Designing an antibody Fv against an actinomycete glyoxalase

The target is a glyoxalase from Actinomycetes, possibly a single domain of it: MTGFHHVEVWITNLEEAVNEWGWLLNRLGFILENSWEEGQSWAIGSAYLTLTTSPNTTATAHDRRRPGVNHLAFKAGSPTSVDSIMSDAPVHGWRPLYHDRYPHAGGQDHYAGWLENTAGFKAEVVAEQVPHTREFLS

The starting Fv pairs a heavy and a light variable domain: VH: QVQLQQSGSEMARPGASVKLPCKASGDTSTLYLMHWVKQRHGHGPEWIGNILPSQGFTNYAEKFKNKVTLTVDRSSRTVYMHLSRLTSEDSAVYYCTRNSKNGAMAYWGQGTSLTVSS VL: DILMTQTPLSLPVSLGDQASISCRSSQNLLRPDGHTFLEWYLQRPGQSPKLLIYKASNRASGVPDRFSGSGSGTDFTLKISRVEAEDLGIYYCFQGFSSPNTFGGGTKLEIK

Backbone model:
């Protein structure tokens, strides 16, 4: 099976990251596999995401506008699941982005929400590709 | 340092439910996973699942996900394992254990002996 | 599920002998950061399991230096340089790498 093996997300405060990233990953169906002093490992299928306060970090703040990774996008199931995550996210430290274009800020055929946490990480939750139009009578 | 207090013995009838406590004291950080382990007499240990007490996130072995529910009472620093629809196969010692900062199960309760008999 | 296979199932020894216990995992337990989530536990009769080795080769606090763990990937070994009476019991390897976490079948260290 091919695909991502893992992703490492370097953070500065584990408790804060668990409150924010942990909530999001749990809602997306990731399983917390291990937790240690510096980090956590979260699995989905055969891939995993690691949150870590790496001692090799050279900065105190994340800046997604520098060359590198701008955000992570996650499959979130149905459009209803995306809506639910987006509705709950603010009380878990995730501010919605592009609300005036929600849920189509990425285009007409892209049903998604974008979130920014208190550390400035951006996450995108994307509905699975389901070819349908909105029911006009329902 | 970290101490995990479990009840010593529990008796139950087939078909009933039981709720096994594991109370943490000492260094009681809630950011480390707490696990439950089943050991039937004469058998090796078997991992049931775990819970992250700070958030209540749970994970279960497939064999146990319809038998076991883990919950946390943060105010009393107690994790509970709920077992339902008991059978004689559920008679075992049940250990709770907590990860150290190194991510390994360094702290163990003394175990609760559950006997399910008619 | 990651299968953990231990050999031997029983290891008779005399006190003072060296002992060697093998554990093989059905999947590689090495994470890219270099950590291997392989642990060794000793269960003495009537007691809870006790952590001996974490991350394949690190002795837990209070564990004598006659215990050593080695190996990486899928093949792991626990060695006891000079067996003492307190070392008798059943040894289990364990992977904390992925869910469900799993134990090996055990190796009983016992007097000849």
């Amino acid at each position: 099976m091919t695909g991502f093996h893992h992703v490492e997300v370097w953070i500065t405060n584990l408790e804060e990251a668990v409150n924010e990233w942990g909530w999001l990953l749990n809602r997306l169906g990731f399983i917390l596999e291990n937790s240690w002093e510096e980090g956590q490992s979260w699995a989905i299928g055969s891939a995993y995401l690691t949150l870590t306060t790496s001692p090799n970090t050279t900065a105190t703040a994340h800046d997604r506008r520098r060359p590198g990774v701008n955000h992570l996008a996650f499959k979130a199931g149905s459009p209803t699941s995306v809506d639910s995550i987006m509705s709950d996210a603010p009380v878990h430290g995730w501010r919605p982005l592009y609300h005036d274009r929600y849920p189509h800020a990425g285009g007409q055929d892209h049903y998604a929400g974008w979130l920014e946490n208190t550390a400035g990480f951006k996450a995108e939750v994307v509905a699975e590709q389901v070819p349908h139009t909105r029911e006009f009578l329902s | 340092q970290v101490q995990l207090q479990q009840s010593g013995s529990e008796m139950a009838r087939p078909g009933a439910s039981v709720k096994l406590p594991c109370k943490a004291s000492g260094d009681t950080s809630t950011l480390y996973l707490m696990h439950w382990v089943k050991q039937r007499h004469g058998h090796g240990p078997e991992w049931i699942g775990n819970i992250l007490p700070s958030q209540g996130f749970t994970n279960y072995a497939e064999k146990f996900k319809n038998k076991v529910t883990l919950t946390v009472d943060r105010s009393s620093r107690t994790v509970y394992m709920h077992l339902s629809r008991l059978t004689s196969e559920d008679s075992a010692v049940y250990y709770c254990t907590r990860n150290s900062k190194n991510g390994a199960m360094a702290y163990w309760g003394q175990g609760t002996s559950l006997t399910v008999s008619s | 599920d990651i299968l953990m296979t231990q050999t031997p199932l029983s290891l008779p020894v005399s006190l003072g002998d060296q002992a060697s216990i093998s554990c093989r995992s059905s999947q590689n337990l090495l994470r890219p950061d270099g950590h291997t989530f392989l642990e060794w536990y000793l269960q003495r009769p009537g007691q809870s399991p006790k952590l001996l080795i974490y991350k394949a080769s690190n002795r837990a606090s209070g564990v004598p230096d006659r215990f050593s763990g080695s190996g990486s990937g899928t093949d792991f070994t626990l060695k006891i340089s000079r067996v003492e009476a307190e070392d008798l019991g059943i040894y289990y390897c364990f992977q904390g790498f992925s869910s469900p976490n799993t134990f090996g079948g055990g190796t009983k260290l016992e007097i000849k």

The site centres on a target strand running from I31 to W36, followed by E37 in a loop. The heavy CDRs contact this stretch and a helical surface carrying E15, N19 and N26. The light CDRs meet E33 and reach further across the strands to H6, E8, S41 and Y48.

Binder residues are marked heavy or light, and unmarked residues belong to the target. Numbering is sequential along each chain and follows no antibody scheme. All structures and binding outcomes here are computed, not measured. Each step mutates the best design so far, called the reference.

Step 1. Heavy L33S comes with light R31Y and light D33N. Heavy L33 rests against L32, N34 and S35. Light R31 forms a salt bridge with E33, hydrogen-bonds to S41 and leans on Y48, while light D33 sits near the similarly charged E8. With these mutations in place, the Fv is predicted to bind far worse. No reliable bound structure emerges, so the cause is uncertain, though lost nonpolar contact and a lost charge pair are both candidates.

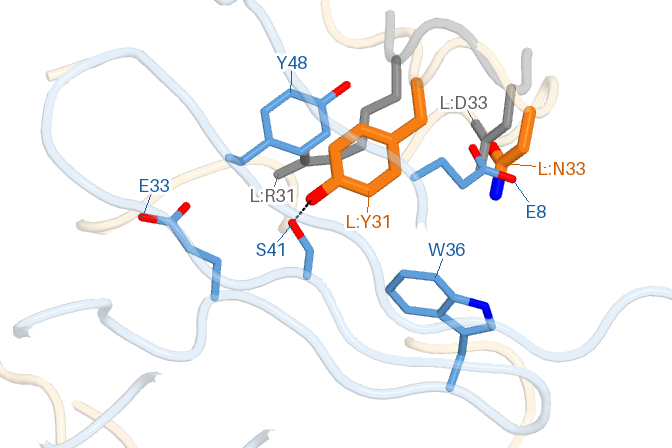
Light R31Y and light D33N near E8, E33 and Y48, with old side chains gray, new ones orange and target residues blue. Dashes in these pictures mark polar contacts in a single prediction; the discussion ignores those that don't recur across predictions.

Step 2. Heavy L52R and heavy F57W alter CDR-H2, where the leucine touches L32 and the phenylalanine lies against G22, N26 and W42. This variant's computed binding is much weaker than the reference's, and its placement on the target is unresolved. A charge beside L32 or a bulkier ring against the helix may fit poorly.

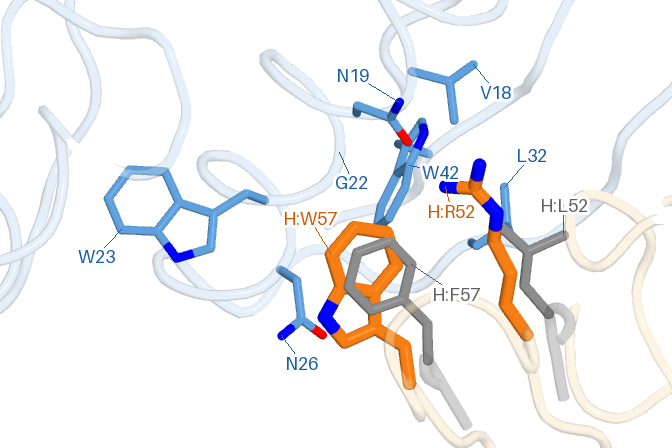
Heavy F57W and heavy L52R, shown with G22, N26, L32 and W42.

Step 3. Heavy L52Y changes the contact with L32. Heavy K101F replaces a lysine that holds E37 through packing, a salt bridge and a hydrogen bond between backbones. The predicted verdict is reduced binding. The tyrosine reaches V18 as well as L32, and the phenylalanine keeps everything but the salt bridge. Elsewhere, heavy L31 loses its bond to S35 and heavy Y32 leaves W36. These losses probably outweigh the added packing.

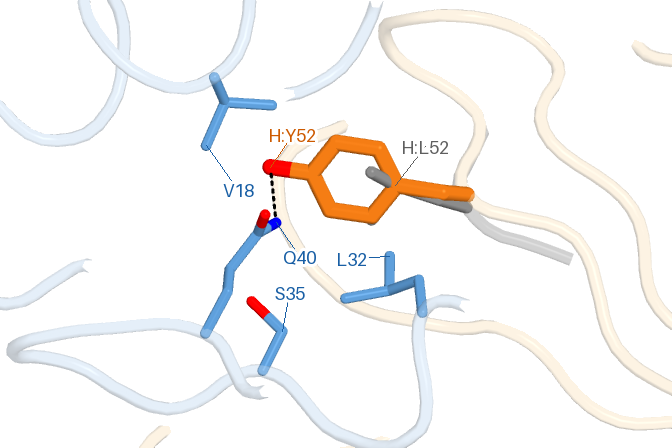
Heavy L52Y among V18, L32, S35 and Q40.

Step 4. Heavy Y32F, heavy Q55N and heavy N99R replace residues that respectively touch W36, hydrogen-bond to N19 and hydrogen-bond to N34. In the prediction, the variant performs far worse than the reference. There are no dependable contacts to inspect, but the shorter amide might miss N19, or the arginine might crowd the strand.

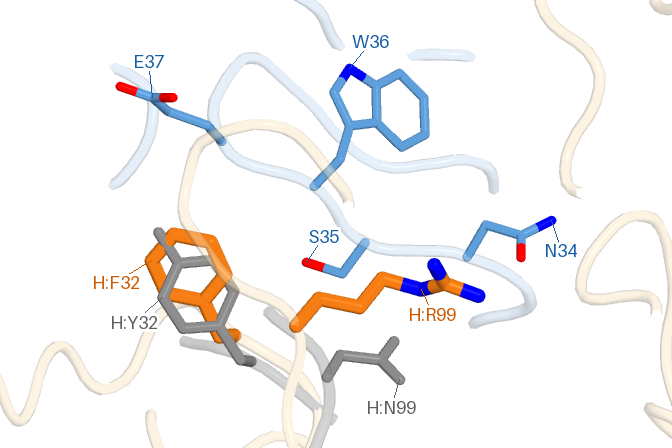
Heavy Y32F and heavy N99R beside the stretch from N34 to E37.

Step 5. Heavy L31H joins light F37R and light G96L. Heavy L31 touches E15 and bonds through its backbone to S35. Light F37 only grazes N34 and W36, as light G96 does E33 and N34. The interface is expected to become neither stronger nor weaker, and the reference stays. The histidine meets L14 and bonds to Q40 and the W36 backbone, while both light positions remain marginal. Heavy L33 gains a bond to S35 as heavy N99 loses its bond to N34, so the changes may cancel.

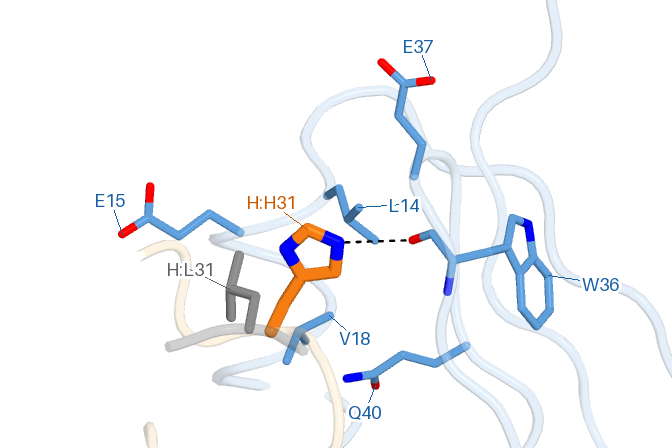
Heavy L31H with L14, E15, W36 and Q40.

Step 6. Heavy N59S, light R31T and light S99D come next. Heavy N59 lies against I31, light R31 engages E33, S41 and Y48, and the backbone of light S99 bonds to E33. The trio makes for a worse predicted binder. The serine and threonine only brush I31 and Y48, and the aspartate keeps the backbone bond but brings negative charge close to E33. Trading attraction for repulsion there is a likely cost.

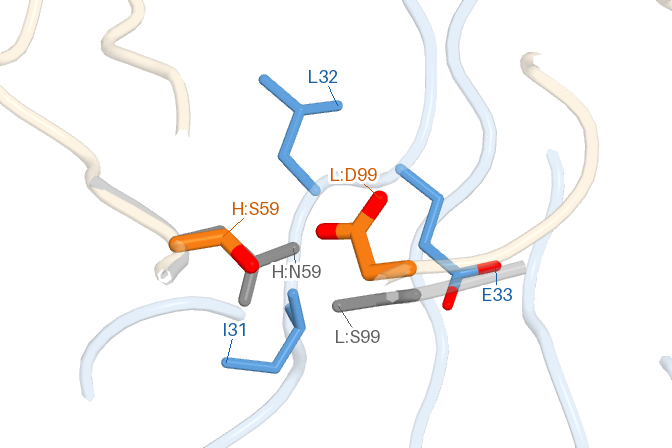
Light S99D and heavy N59S alongside I31, L32 and E33.

Step 7. Heavy L52I, heavy Q55S and heavy G103H alter the positions that touch L32, bond to N19 and offer a backbone bond to N34. With them in place, the Fv is modelled as binding far worse. The complex is too uncertain to show which mutation is responsible.

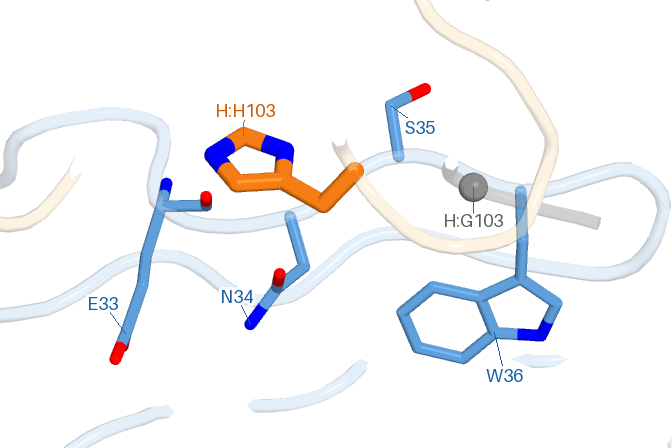
Heavy G103H next to E33, N34, S35 and W36.

Step 8. Heavy L31F, heavy Q55T and heavy N59L are tried together. The first position contacts E15 and S35, the second N19 and the third I31. Predicted binding is much weaker than that of the reference, again without a trustworthy structure. As in steps 4 and 7, heavy position 55 is shortened, which suggests that reach toward N19 matters, although other mutations accompany it each time.

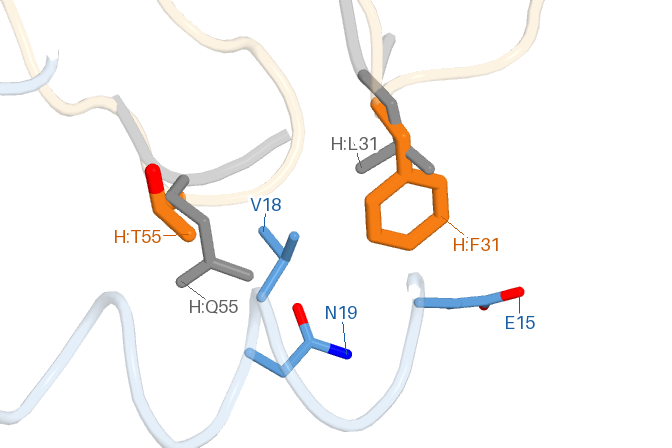
Heavy L31F and heavy Q55T near E15, V18 and N19.

Step 9. Heavy L52V and heavy G103H revisit the contacts with L32 and N34, and light F97N replaces a ring that skims E33. The computed verdict is essentially unchanged binding, so the reference stands. The histidine nestles along the strand, bonding to N34 and the backbones of E33 and S35. Light N97, light R31 and light G96 also bond to N34. Looser contact with L32 and the loss of other heavy contacts with N34 and W36 may offset these gains. Heavy G103H can evidently be accommodated, so it is unlikely to explain step 7 alone.

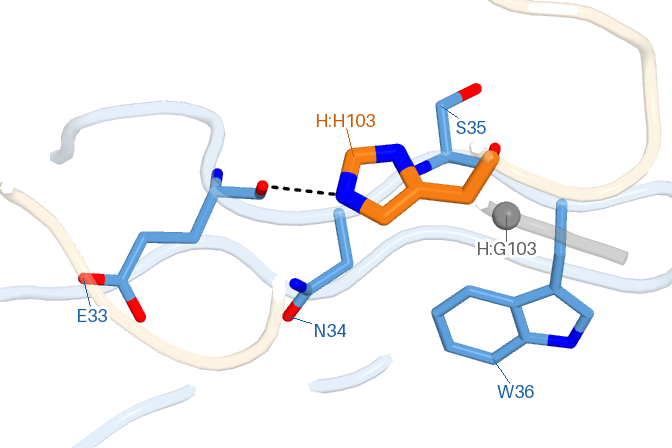
Heavy G103H and the strand from E33 to W36.

Step 10. Heavy L31N, heavy K101P and light R31L replace the leucine at E15 and S35 and the salt-bridge partners of E37 and E33. The variant is predicted to perform worse than the reference. The asparagine scarcely reaches the target, the proline keeps only the backbone bond to E37, and the new leucine keeps only the Y48 contact. Losing both charge pairs is a plausible cause.

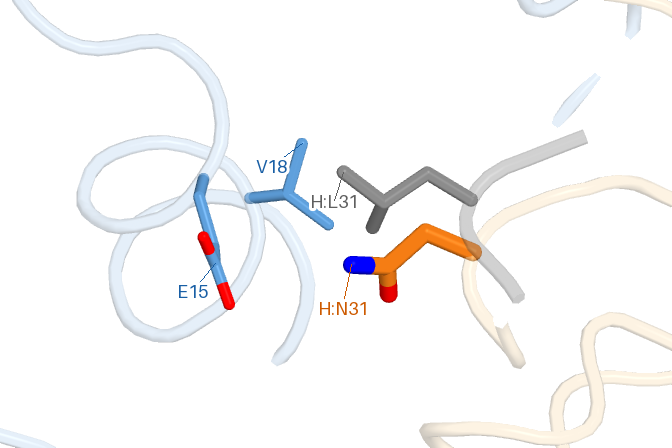
Heavy L31N beside E15 and V18.

Step 11. Heavy L52M and heavy F57T come with light D33Q. The old residues sit respectively on L32, against G22, N26 and W42, and near the negative charge of E8. The modelled interface becomes weaker. The methionine retains L32 and the glutamine bonds to E8, but the threonine touches only N26. Removing the aromatic ring may cost more than the new bonds repay, and some heavy contacts with N34 and W36 also disappear.

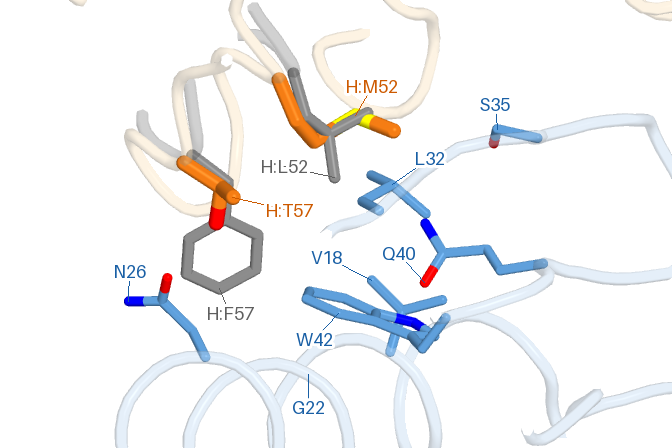
Heavy F57T and heavy L52M with G22, N26, L32 and W42.

Step 12. Heavy K101R swaps the partner of E37, and light S99N changes a residue whose backbone bonds to E33. The pair makes for a far worse binder in the prediction, with no credible pose to explain why. Arginine keeps the positive charge, so either the shape of lysine matters or the light mutation is disruptive.

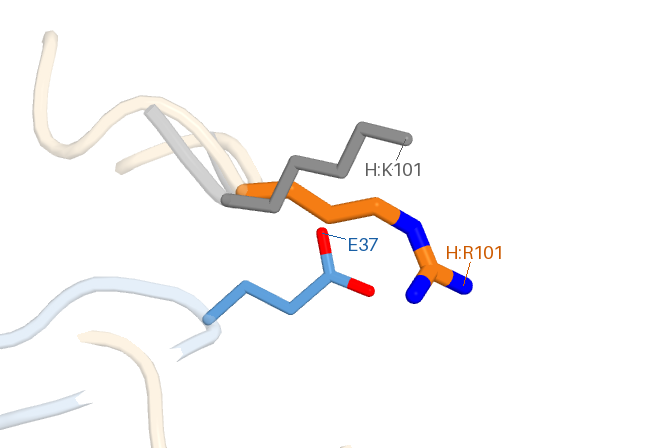
Heavy K101R next to E37.

Step 13. Heavy Q55Y replaces the glutamine bonded to N19, and light P32N replaces a proline resting on H5 and H6. With both in place, the Fv is predicted to bind better, and it becomes the reference. The tyrosine still bonds to N19 and lays its ring against V18 and N19, while the asparagine touches and bonds to H6. Heavy T30 gains a bond to E15 and heavy L31 reaches L14, though heavy Y32 and heavy N99 lose their contacts. Fuller coverage of the helix may help, but either mutation could be responsible.

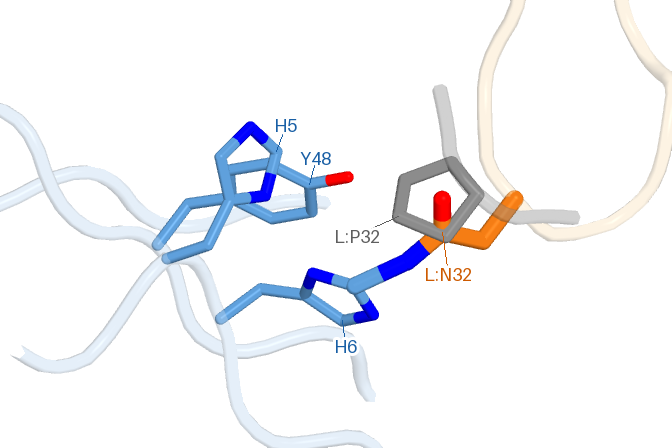
Light P32N with H5, H6 and Y48.

Step 14. Heavy G103N, light D33W and light N101R are added. In the new reference, heavy G103 only skims N34 to W36, light D33 grazes W36, and light N101 has no lasting contact. This variant's computed binding is stronger, and all three mutations are carried forward. The asparagine presses against N34, the tryptophan covers W36, S41 and T50, and the arginine pairs with the charge of E33 and bonds to its backbone. Light N32 picks up Y48, while heavy L33 releases N34 and S35. The gain likely comes from filling underused space.

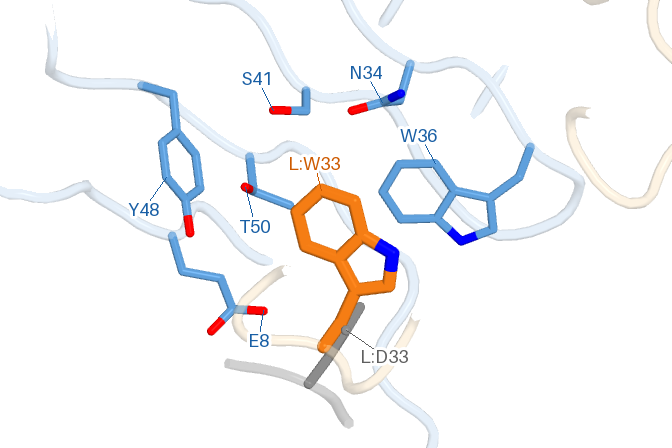
Light D33W among E8, W36, S41, Y48 and T50.

Step 15. Heavy N59H, heavy N99Q and light F97M follow. Heavy N59 touches I31, heavy N99 now lacks a steady partner, and light F97 brushes E33 and N34. The predicted verdict is improved binding, and this becomes the reference. The histidine keeps I31, the glutamine bonds to the S35 backbone, perhaps thanks to its extra length, and the methionine's backbone bonds to N34. The original salt bridges of heavy K101 and light R31, absent from the previous reference, return. Light R101 loses its own salt bridge, and light S99 a bond to E33. No single mutation can be credited.

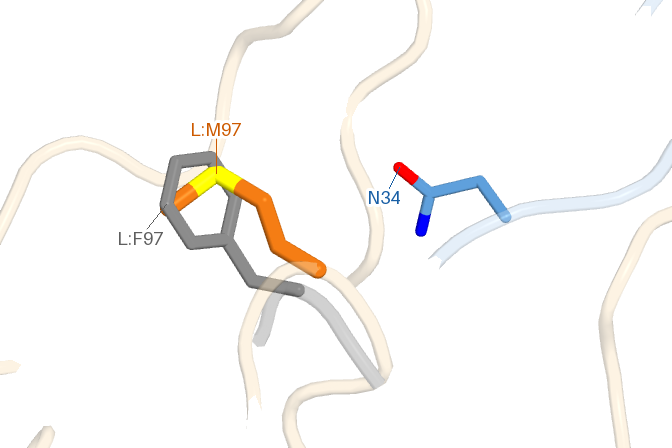
Light F97M beside N34.

The best design combines the mutations of steps 13, 14 and 15. Its interface is confidently modelled, and it is predicted to bind far better than the starting Fv.

Its sequence is: VH: QVQLQQSGSEMARPGASVKLPCKASGDTSTLYLMHWVKQRHGHGPEWIGNILPSYGFTHYAEKFKNKVTLTVDRSSRTVYMHLSRLTSEDSAVYYCTRQSKNNAMAYWGQGTSLTVSS VL: DILMTQTPLSLPVSLGDQASISCRSSQNLLRNWGHTFLEWYLQRPGQSPKLLIYKASNRASGVPDRFSGSGSGTDFTLKISRVEAEDLGIYYCFQGMSSPRTFGGGTKLEIK

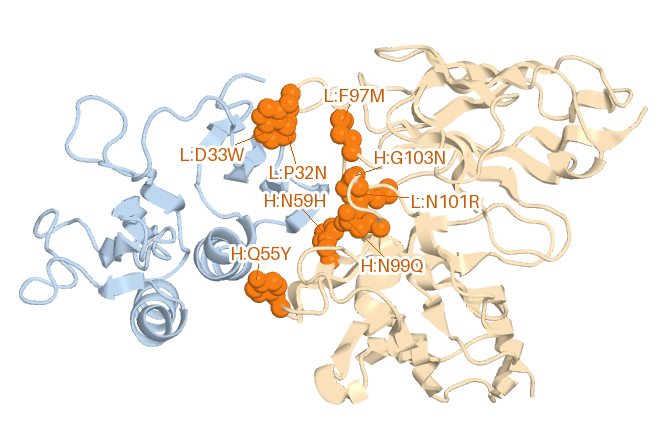
The final complex, with the target pale blue, the Fv pale orange and side chains that differ from the start as orange spheres.

So what does this target want? Along the central strand, the predictions favor hydrogen-bonding partners: amides at heavy 99 and 103 for the S35 backbone, and the backbone of light 96 and 97 for N34. Leucines at heavy 33 and 52 cover L32, with heavy H59 on I31. The flanking glutamates suit positive side chains, namely lysine at heavy 101 for E37 and arginine at light 31 for E33, whose backbone is held by light R101.

On the helix, the predictions favor broad side chains: leucine at heavy 31, tyrosine at heavy 55 and phenylalanine at heavy 57. Across the other strands, they favor a small polar residue at light 32, which ends up bonding to S41, Y48 and T50, and tryptophan at light 33 against E8 and W36.

They argue against shortening heavy 55, removing the ring at heavy 57, replacing either original salt-bridge partner, or placing an acid beside E33. Because every step combines mutations, these preferences for single positions remain inferences.